Student: Which surface of the target, an invasion associated locus B family protein from Pantoea, does this 80-residue minibinder cover?

Target sequence: MAQSLTDSNEKTALKSSVQSDKKNQISNESFWVESCSGDNAKRRCNLTLELKMKDTGQQVLLAGLTPDSKGRITGDFTLPFGLDVSKGISVTIDSPSATVALPFKTCLPQGCIVPVRLDEMFVKKMQRSKAMKLKATLSDGHPVVIDIPLQGFSEKLRHLPELNKGA

Starting binder: MREKDKRLIKLARKFKRELEKKGFEVKLDFERDDGILWALIEVYKNGEDYGDAQLQSEPDKEFMKEVFEDFLNEIEEMVQ

A model of the two together, with the target as the first chain:
Amino acid sequence: MAQSLTDSNEKTALKSSVQSDKKNQISNESFWVESCSGDNAKRRCNLTLELKMKDTGQQVLLAGLTPDSKGRITGDFTLPFGLDVSKGISVTIDSPSATVALPFKTCLPQGCIVPVRLDEMFVKKMQRSKAMKLKATLSDGHPVVIDIPLQGFSEKLRHLPELNKGA
Amino acid sequence: MREKDKRLIKLARKFKRELEKKGFEVKLDFERDDGILWALIEVYKNGEDYGDAQLQSEPDKEFMKEVFEDFLNEIEEMVQ
């Protein structure tokens, strides 16, 4: 059931080849999507990103991120099975270098969950960067790196408070 | 205080000393958020920002060392 990562032994970063489900009506270079649930005064919106393998369509990362009033971000990453969950993951931005280490919480039928907590300093670096790297460890010990695109992230993040004002 | 918290504090202080021995200026802060202890390591040299690392008490110690080693390598490449 969770063999695809271990069988491939791939260290492939899902750069520019990543496809996500988006409407093509409005030209937008951002992979980040505003996702809302509820209606009217109970509406809640967050930022989501889905990365899939180009060949198979297998989900490699699902991110759901919510900003708070202090400029921090919380949420979850959902990662595929086949990882060494005892090691956690790291998320890194260069220039200047910033890294955050995050533990796995649990694995569910849809994947393994990593709670996300990113402070204001890290978020500001995300807003001025083109990408960040998520590093995990395969169950056999080999590293795997997922490139997370940040094109358009800043614009979507800034727009989110306006969408949530009706909450 | 949890034993995980004590281990994180000890590890983060060790990392700070290691960076200082290499000539960096280091600001180390701790923050508790939702019951979890975080270590915030900011690195400077001659007033210039060289990077930061955020570690927490939940992942295992060897993983935290690995994350710090990668971070240190990144910082040292910036000096060169």

Tutor: It covers an exposed strand, the neighboring loops and strands, and part of a helix. The binder's third strand pairs backbone to backbone with target Ser97, Thr99 and Ala101, and its second helix lies alongside. All structures and binding changes here are computed, with no measurement to confirm them.

Student: The first candidate is Phe63→Val, in the binder's second helix, where the ring rests against target Lys87, Gly88 and Ile89. Is that likely to hurt the interaction?

Tutor: Yes, predicted binding falls sharply, so the start remains the current lead. No reliable bound arrangement emerges. Valine is probably too short to replace the ring against that loop.

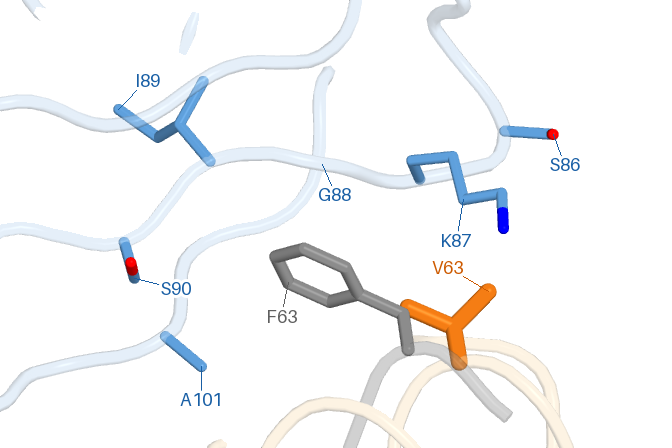
Phe63→Val, with the old side chain gray, the new one orange, and target residues including Lys87, Gly88 and Ile89 blue. In every panel, a dashed line is a polar contact in that particular model; a bond that most other predictions lack is treated as absent in the text.

Student: In Leu40→Thr + Asp60→Ser, the second-strand leucine grazes target Asp119 and the loop aspartate grazes target Ser86. Gain, loss, or wash?

Tutor: A predicted gain, and this becomes the current lead. Thr40 brushes target Met121, while Ser60 has no lasting contact. These contacts don't explain the gain, and neither substitution can be credited alone.

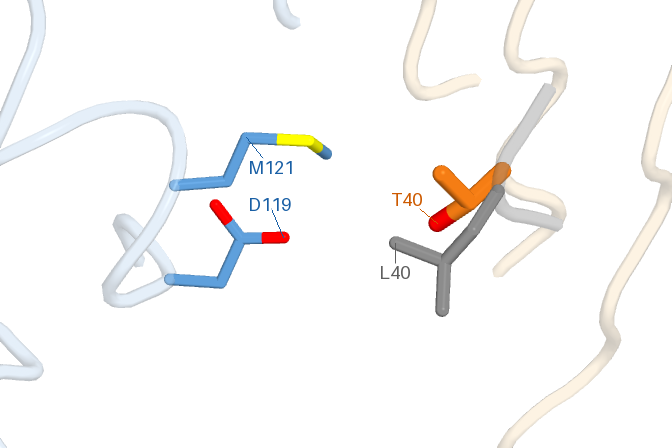
Leu40→Thr beside target Asp119 and Met121.

Student: Ser60→Lys replaces that loop serine, which has no steady partner. If I only want improved binding, does it qualify?

Tutor: It doesn't; predicted binding is flat, and Ser60 stays. Lysine only skims target Ser86, apparently too lightly to matter.

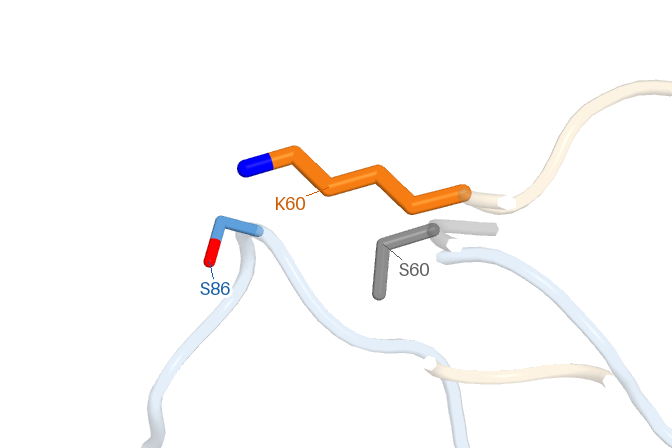
Ser60→Lys beside target Ser86.

Student: Take Gly51→Asp + Glu66→Leu. The third-strand glycine lightly touches target Pro96, Ser97 and Lys125, and the helix glutamate forms a salt bridge with target Lys87. Tighter, looser, or the same?

Tutor: Much looser in the prediction, so both are dropped. The binder can't be placed with confidence. Aspartate may crowd the strand pairing, and leucine can't keep the salt bridge, but either could be responsible.

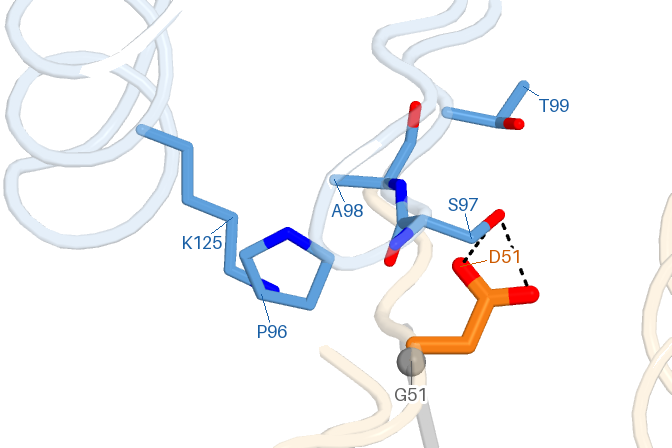
Gly51→Asp near target Pro96, Ser97 and Lys125.

Student: Ala53→Leu changes a third-strand residue that just reaches target Thr99. How does it stack up against the current lead?

Tutor: Ahead on predicted binding, so it is carried forward. Leu53 settles against Thr99, although binder Met64 loses contact with target Ala101. The larger nonpolar side chain probably fills space that alanine leaves empty.

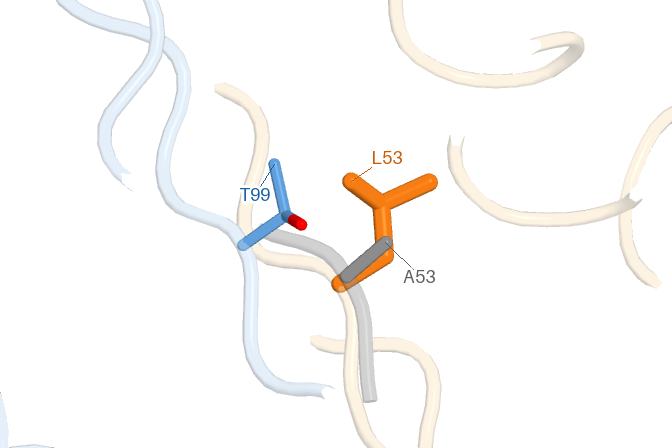
Ala53→Leu beside target Thr99.

Student: Further along that strand, Gln56 lies against target Pro103. Does Gln56→Met reduce affinity?

Tutor: Yes, computed affinity decreases, so glutamine stays. Methionine touches target Leu102 as well as Pro103, so the contacts don't explain the loss. A polar side chain may simply suit this spot better.

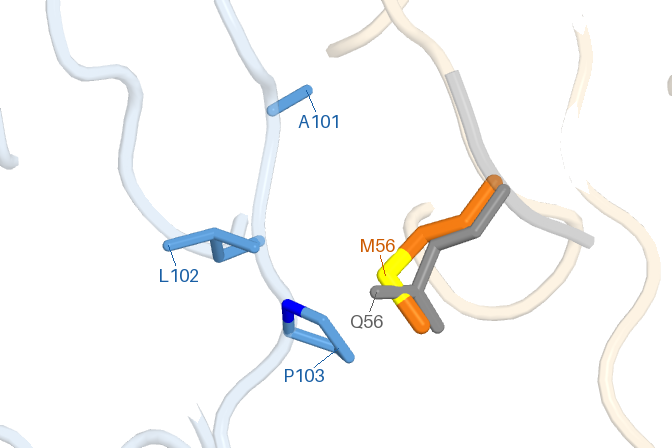
Gln56→Met near target Ala101, Leu102 and Pro103.

Student: Binder Asp49, also in the third strand, meets target Pro96 and pairs with the charge of target Lys125. Is Asp49→Tyr likely to hurt?

Tutor: No, the interaction is expected to stay about the same, and the current lead stands. Tyrosine lies against both residues and hydrogen-bonds to Lys125, plausibly making up for the lost salt bridge.

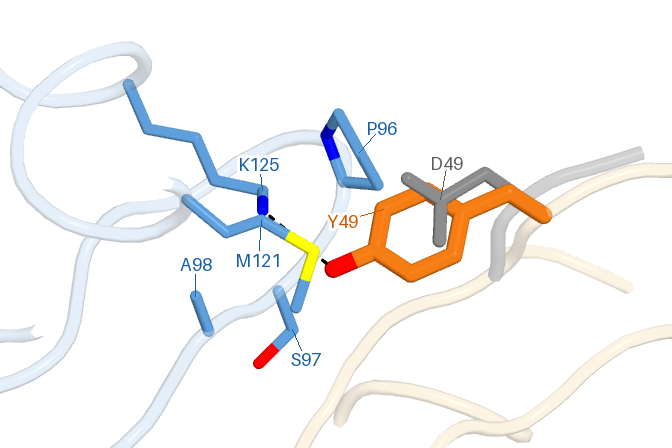
Asp49→Tyr near target Pro96 and Lys125.

Student: Phe63→Val comes up again, now on the current lead, where the ring still covers target Lys87, Gly88 and Ile89. Gain, loss, or wash?

Tutor: A predicted loss, so phenylalanine stays. Valine reaches only Lys87. Binder Glu74 gains a salt bridge with target Lys135, but that apparently can't replace the ring's broad contact.

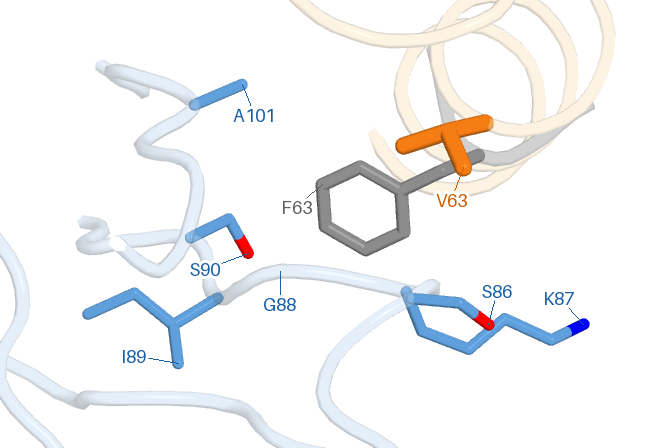
Phe63→Val near target Lys87, Gly88 and Ile89.

Student: Binder Asp52 makes backbone hydrogen bonds with target Ser97 and Thr99, touches Ala98 and Met121, and forms a salt bridge with Lys125. Does Asp52→Ile qualify as an improvement?

Tutor: It doesn't; modelled binding is flat, and aspartate is retained. Isoleucine keeps the backbone bonds and Met121 while giving up Ala98 and Lys125. This suggests the strand pairing matters more here than the charge.

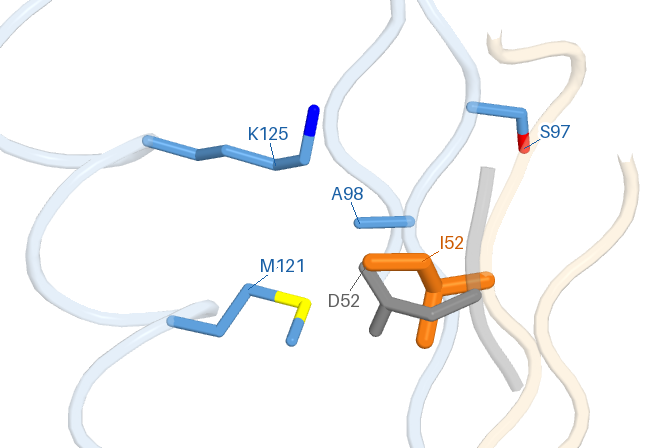
Asp52→Ile near target Ala98, Met121 and Lys125.

Student: In the binder's second helix, Val67 sits against target Ser90 and Ala101. What is the verdict on Val67→Ser?

Tutor: Looser, by prediction, so it is set aside. Serine hardly reaches Ala101, and binder Phe63 trades target Ile89 for Leu102. Binder Glu74 again pairs with target Lys135, but losing the nonpolar packing probably costs more.

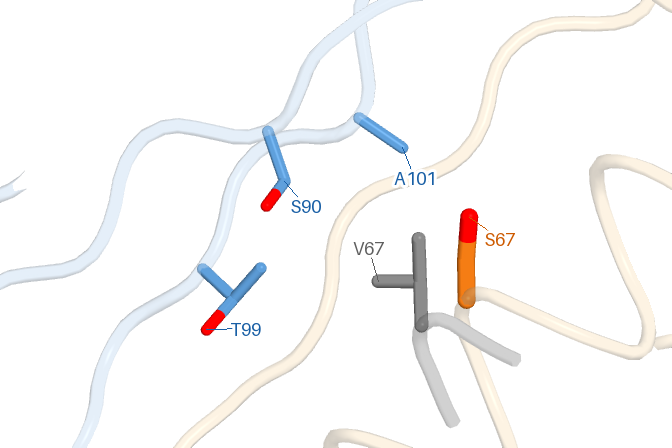
Val67→Ser near target Ser90, Thr99 and Ala101.

Student: Phe63→Glu + Phe71→Thr replaces two rings on that helix, the first against target Lys87, Gly88 and Ile89, the second grazing target Ser97 and Thr99. How does it compare with the current lead?

Tutor: Far behind in the prediction, and neither is kept. Glu63 contacts only Lys87, and Thr71 has no stable partner. Lost aromatic packing is the likely cause, though this candidate can't divide the blame.

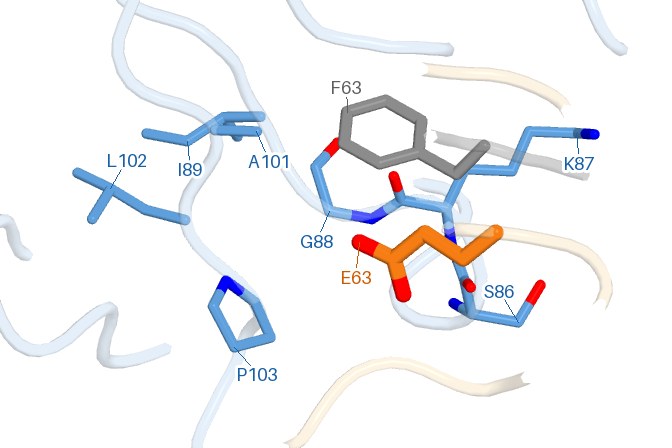
Phe63→Glu near target Lys87, Gly88 and Ile89.

Student: Binder Glu58, in a loop, leans on target Pro103, while Asp70, in the helix, forms a salt bridge with target Lys135. Does Glu58→Tyr + Asp70→Trp reduce affinity?

Tutor: Yes, predicted affinity drops, so the current lead holds. Each ring touches its predecessor's partner, but the salt bridge disappears and binder Pro59 comes away from Pro103. Either loss could contribute.

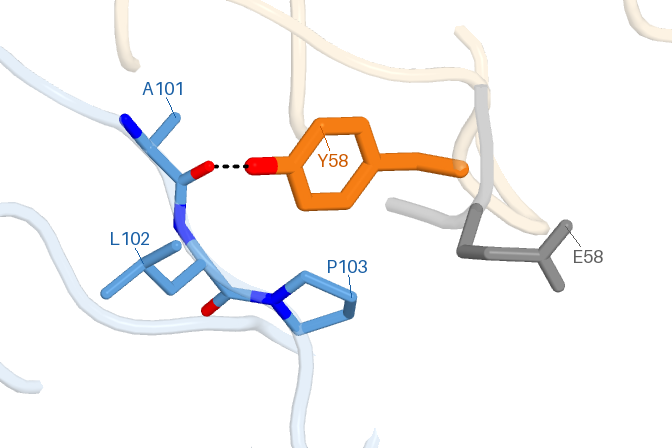
Glu58→Tyr near target Ala101, Leu102 and Pro103.

Student: Tyr50, in the binder's third strand, only brushes target Pro96 and Ser97. Is Tyr50→Leu likely to harm the interaction?

Tutor: No, predicted binding is about the same, and tyrosine stays. Leu50 makes a backbone hydrogen bond with Ser97, which needs no particular side chain. The ring seems to add little.

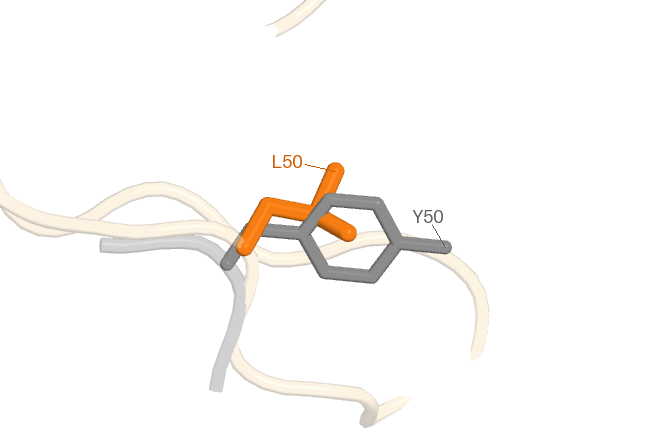
Tyr50→Leu, with no target residue near enough to be drawn.

Student: Glu31, in the binder's first strand, forms salt bridges with target Arg72 and Arg117. Is Glu31→Trp a gain, loss, or wash?

Tutor: A large predicted loss, so it is dropped. Tryptophan finds no steady contact. The two positively charged arginines probably need an acidic partner here, a role a neutral ring can't fill.

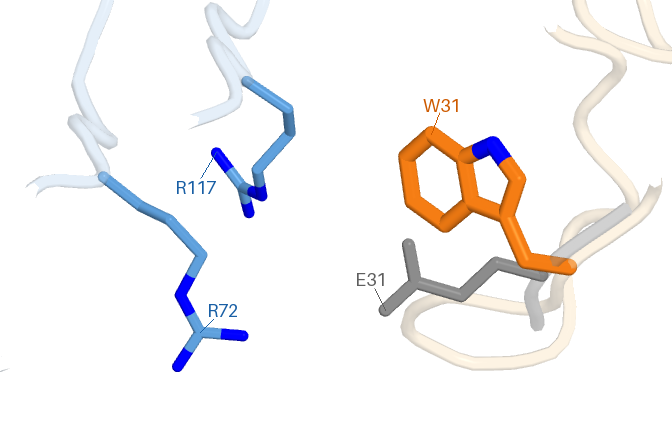
Glu31→Trp beside target Arg72 and Arg117.

Student: In Asp49→Tyr + Phe63→Glu, the aspartate meets target Pro96 and Lys125, and the phenylalanine meets target Lys87, Gly88 and Ile89. Does the pair qualify as an improvement?

Tutor: It doesn't; computed binding goes down, and the current lead stands. Tyr49 keeps both partners, hydrogen-bonding to Lys125. Glu63 touches Lys87 and hydrogen-bonds to Gly88's backbone but misses Ile89. Since Asp49→Tyr alone is about level, Phe63→Glu is the likely cause.

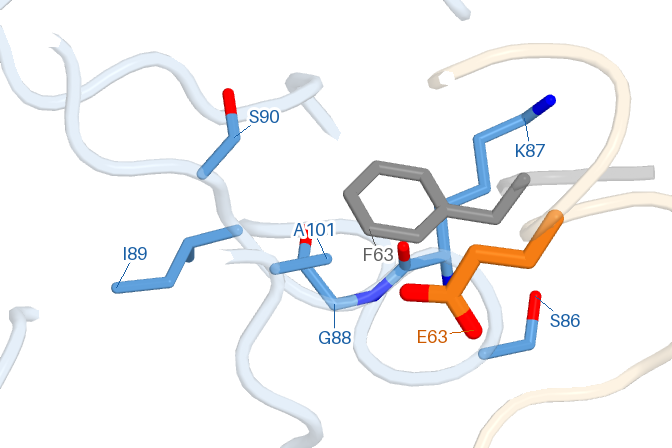
Phe63→Glu near target Lys87, Gly88, Ile89 and Ser90.

Student: Pro59, in the loop before the binder's second helix, rests on target Pro103. How does Pro59→Leu stack up?

Tutor: Far ahead on predicted binding, and it becomes the current lead. Leucine spreads across target Ala101, Leu102 and Pro103. Its longer side chain probably buries more of this nonpolar patch, and removing proline may also let the loop adjust.

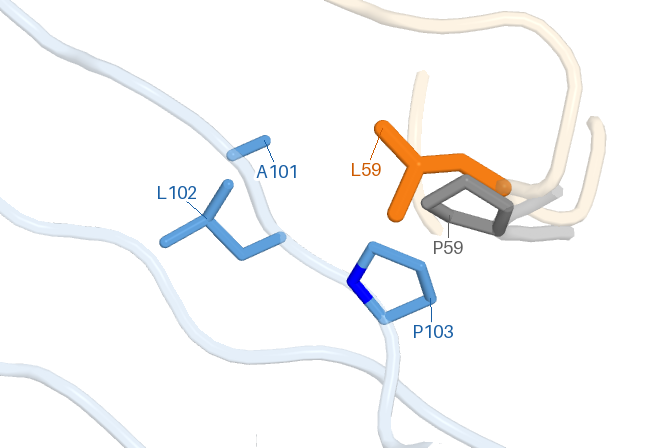
Pro59→Leu near target Ala101, Leu102 and Pro103.

Student: Binder Val67 now rests on target Ala101. Does Val67→Tyr reduce affinity?

Tutor: Yes, modelled affinity decreases, so valine stays. Tyrosine touches target Gly88, Ile89, Ser90 and Ala101, hydrogen-bonding to the backbone of the first two. However, binder Phe63 loses Ile89, and binder Asp70 loses its salt bridge with target Lys135. The bulky ring seems to displace its neighbors.

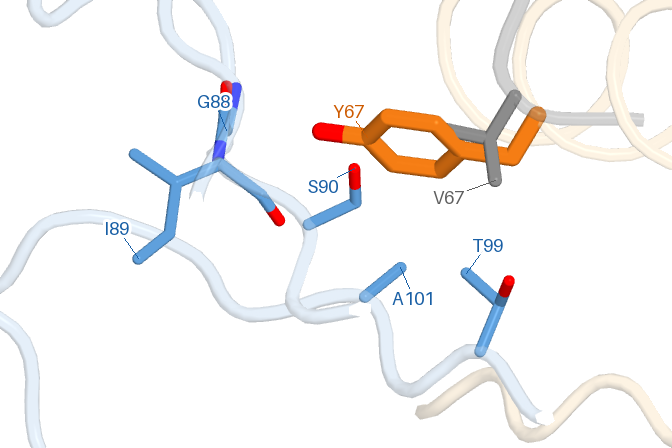
Val67→Tyr near target Gly88, Ile89, Ser90 and Ala101.

Student: Which design is best overall?

Tutor: The one carrying Leu40→Thr + Ala53→Leu + Pro59→Leu + Asp60→Ser. Its predicted binding is far better than the start's, and its interface is modelled with confidence.

Final binder: MREKDKRLIKLARKFKRELEKKGFEVKLDFERDDGILWATIEVYKNGEDYGDLQLQSELSKEFMKEVFEDFLNEIEEMVQ

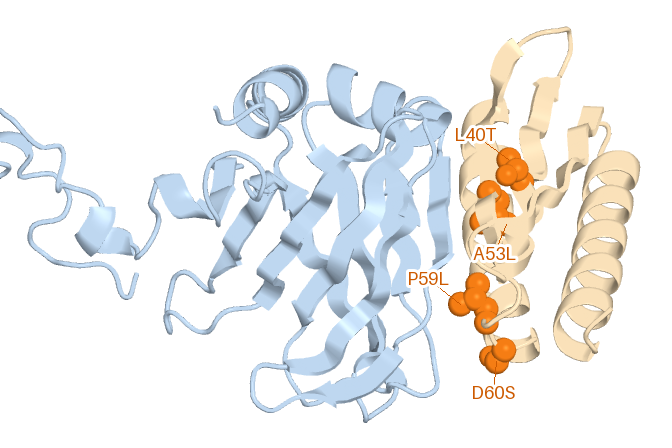
The final complex, with the target pale blue, the binder pale orange, and side chains that differ from the start as orange spheres.

Student: What does this target want from a binder?

Tutor: The predictions favor backbone pairing through binder positions 52 and 54, with well-fitted nonpolar side chains nearby. That means leucine at 53 against target Thr99, leucine at 59 across target Ala101 to Pro103, and phenylalanine at 63 over target Lys87 to Ile89. At 67, against target Ala101, valine does better than either small, polar serine or bulky tyrosine.

They also favor glutamate at 31, facing target Arg72 and Arg117. The best design keeps further salt bridges through binder Asp33, Glu66 and Asp70, though no candidate isolates their value. Binder positions 49, 50 and 52 each tolerate the replacement tried.

The predictions argue against shrinking or charging position 63, putting tryptophan at 31 or methionine at 56, and the pairs Gly51→Asp + Glu66→Leu and Glu58→Tyr + Asp70→Trp. Touching more of the target is not enough by itself: they favor side chains that fill nonpolar gaps while leaving Phe63's packing and the acidic partners of the target's arginines in place.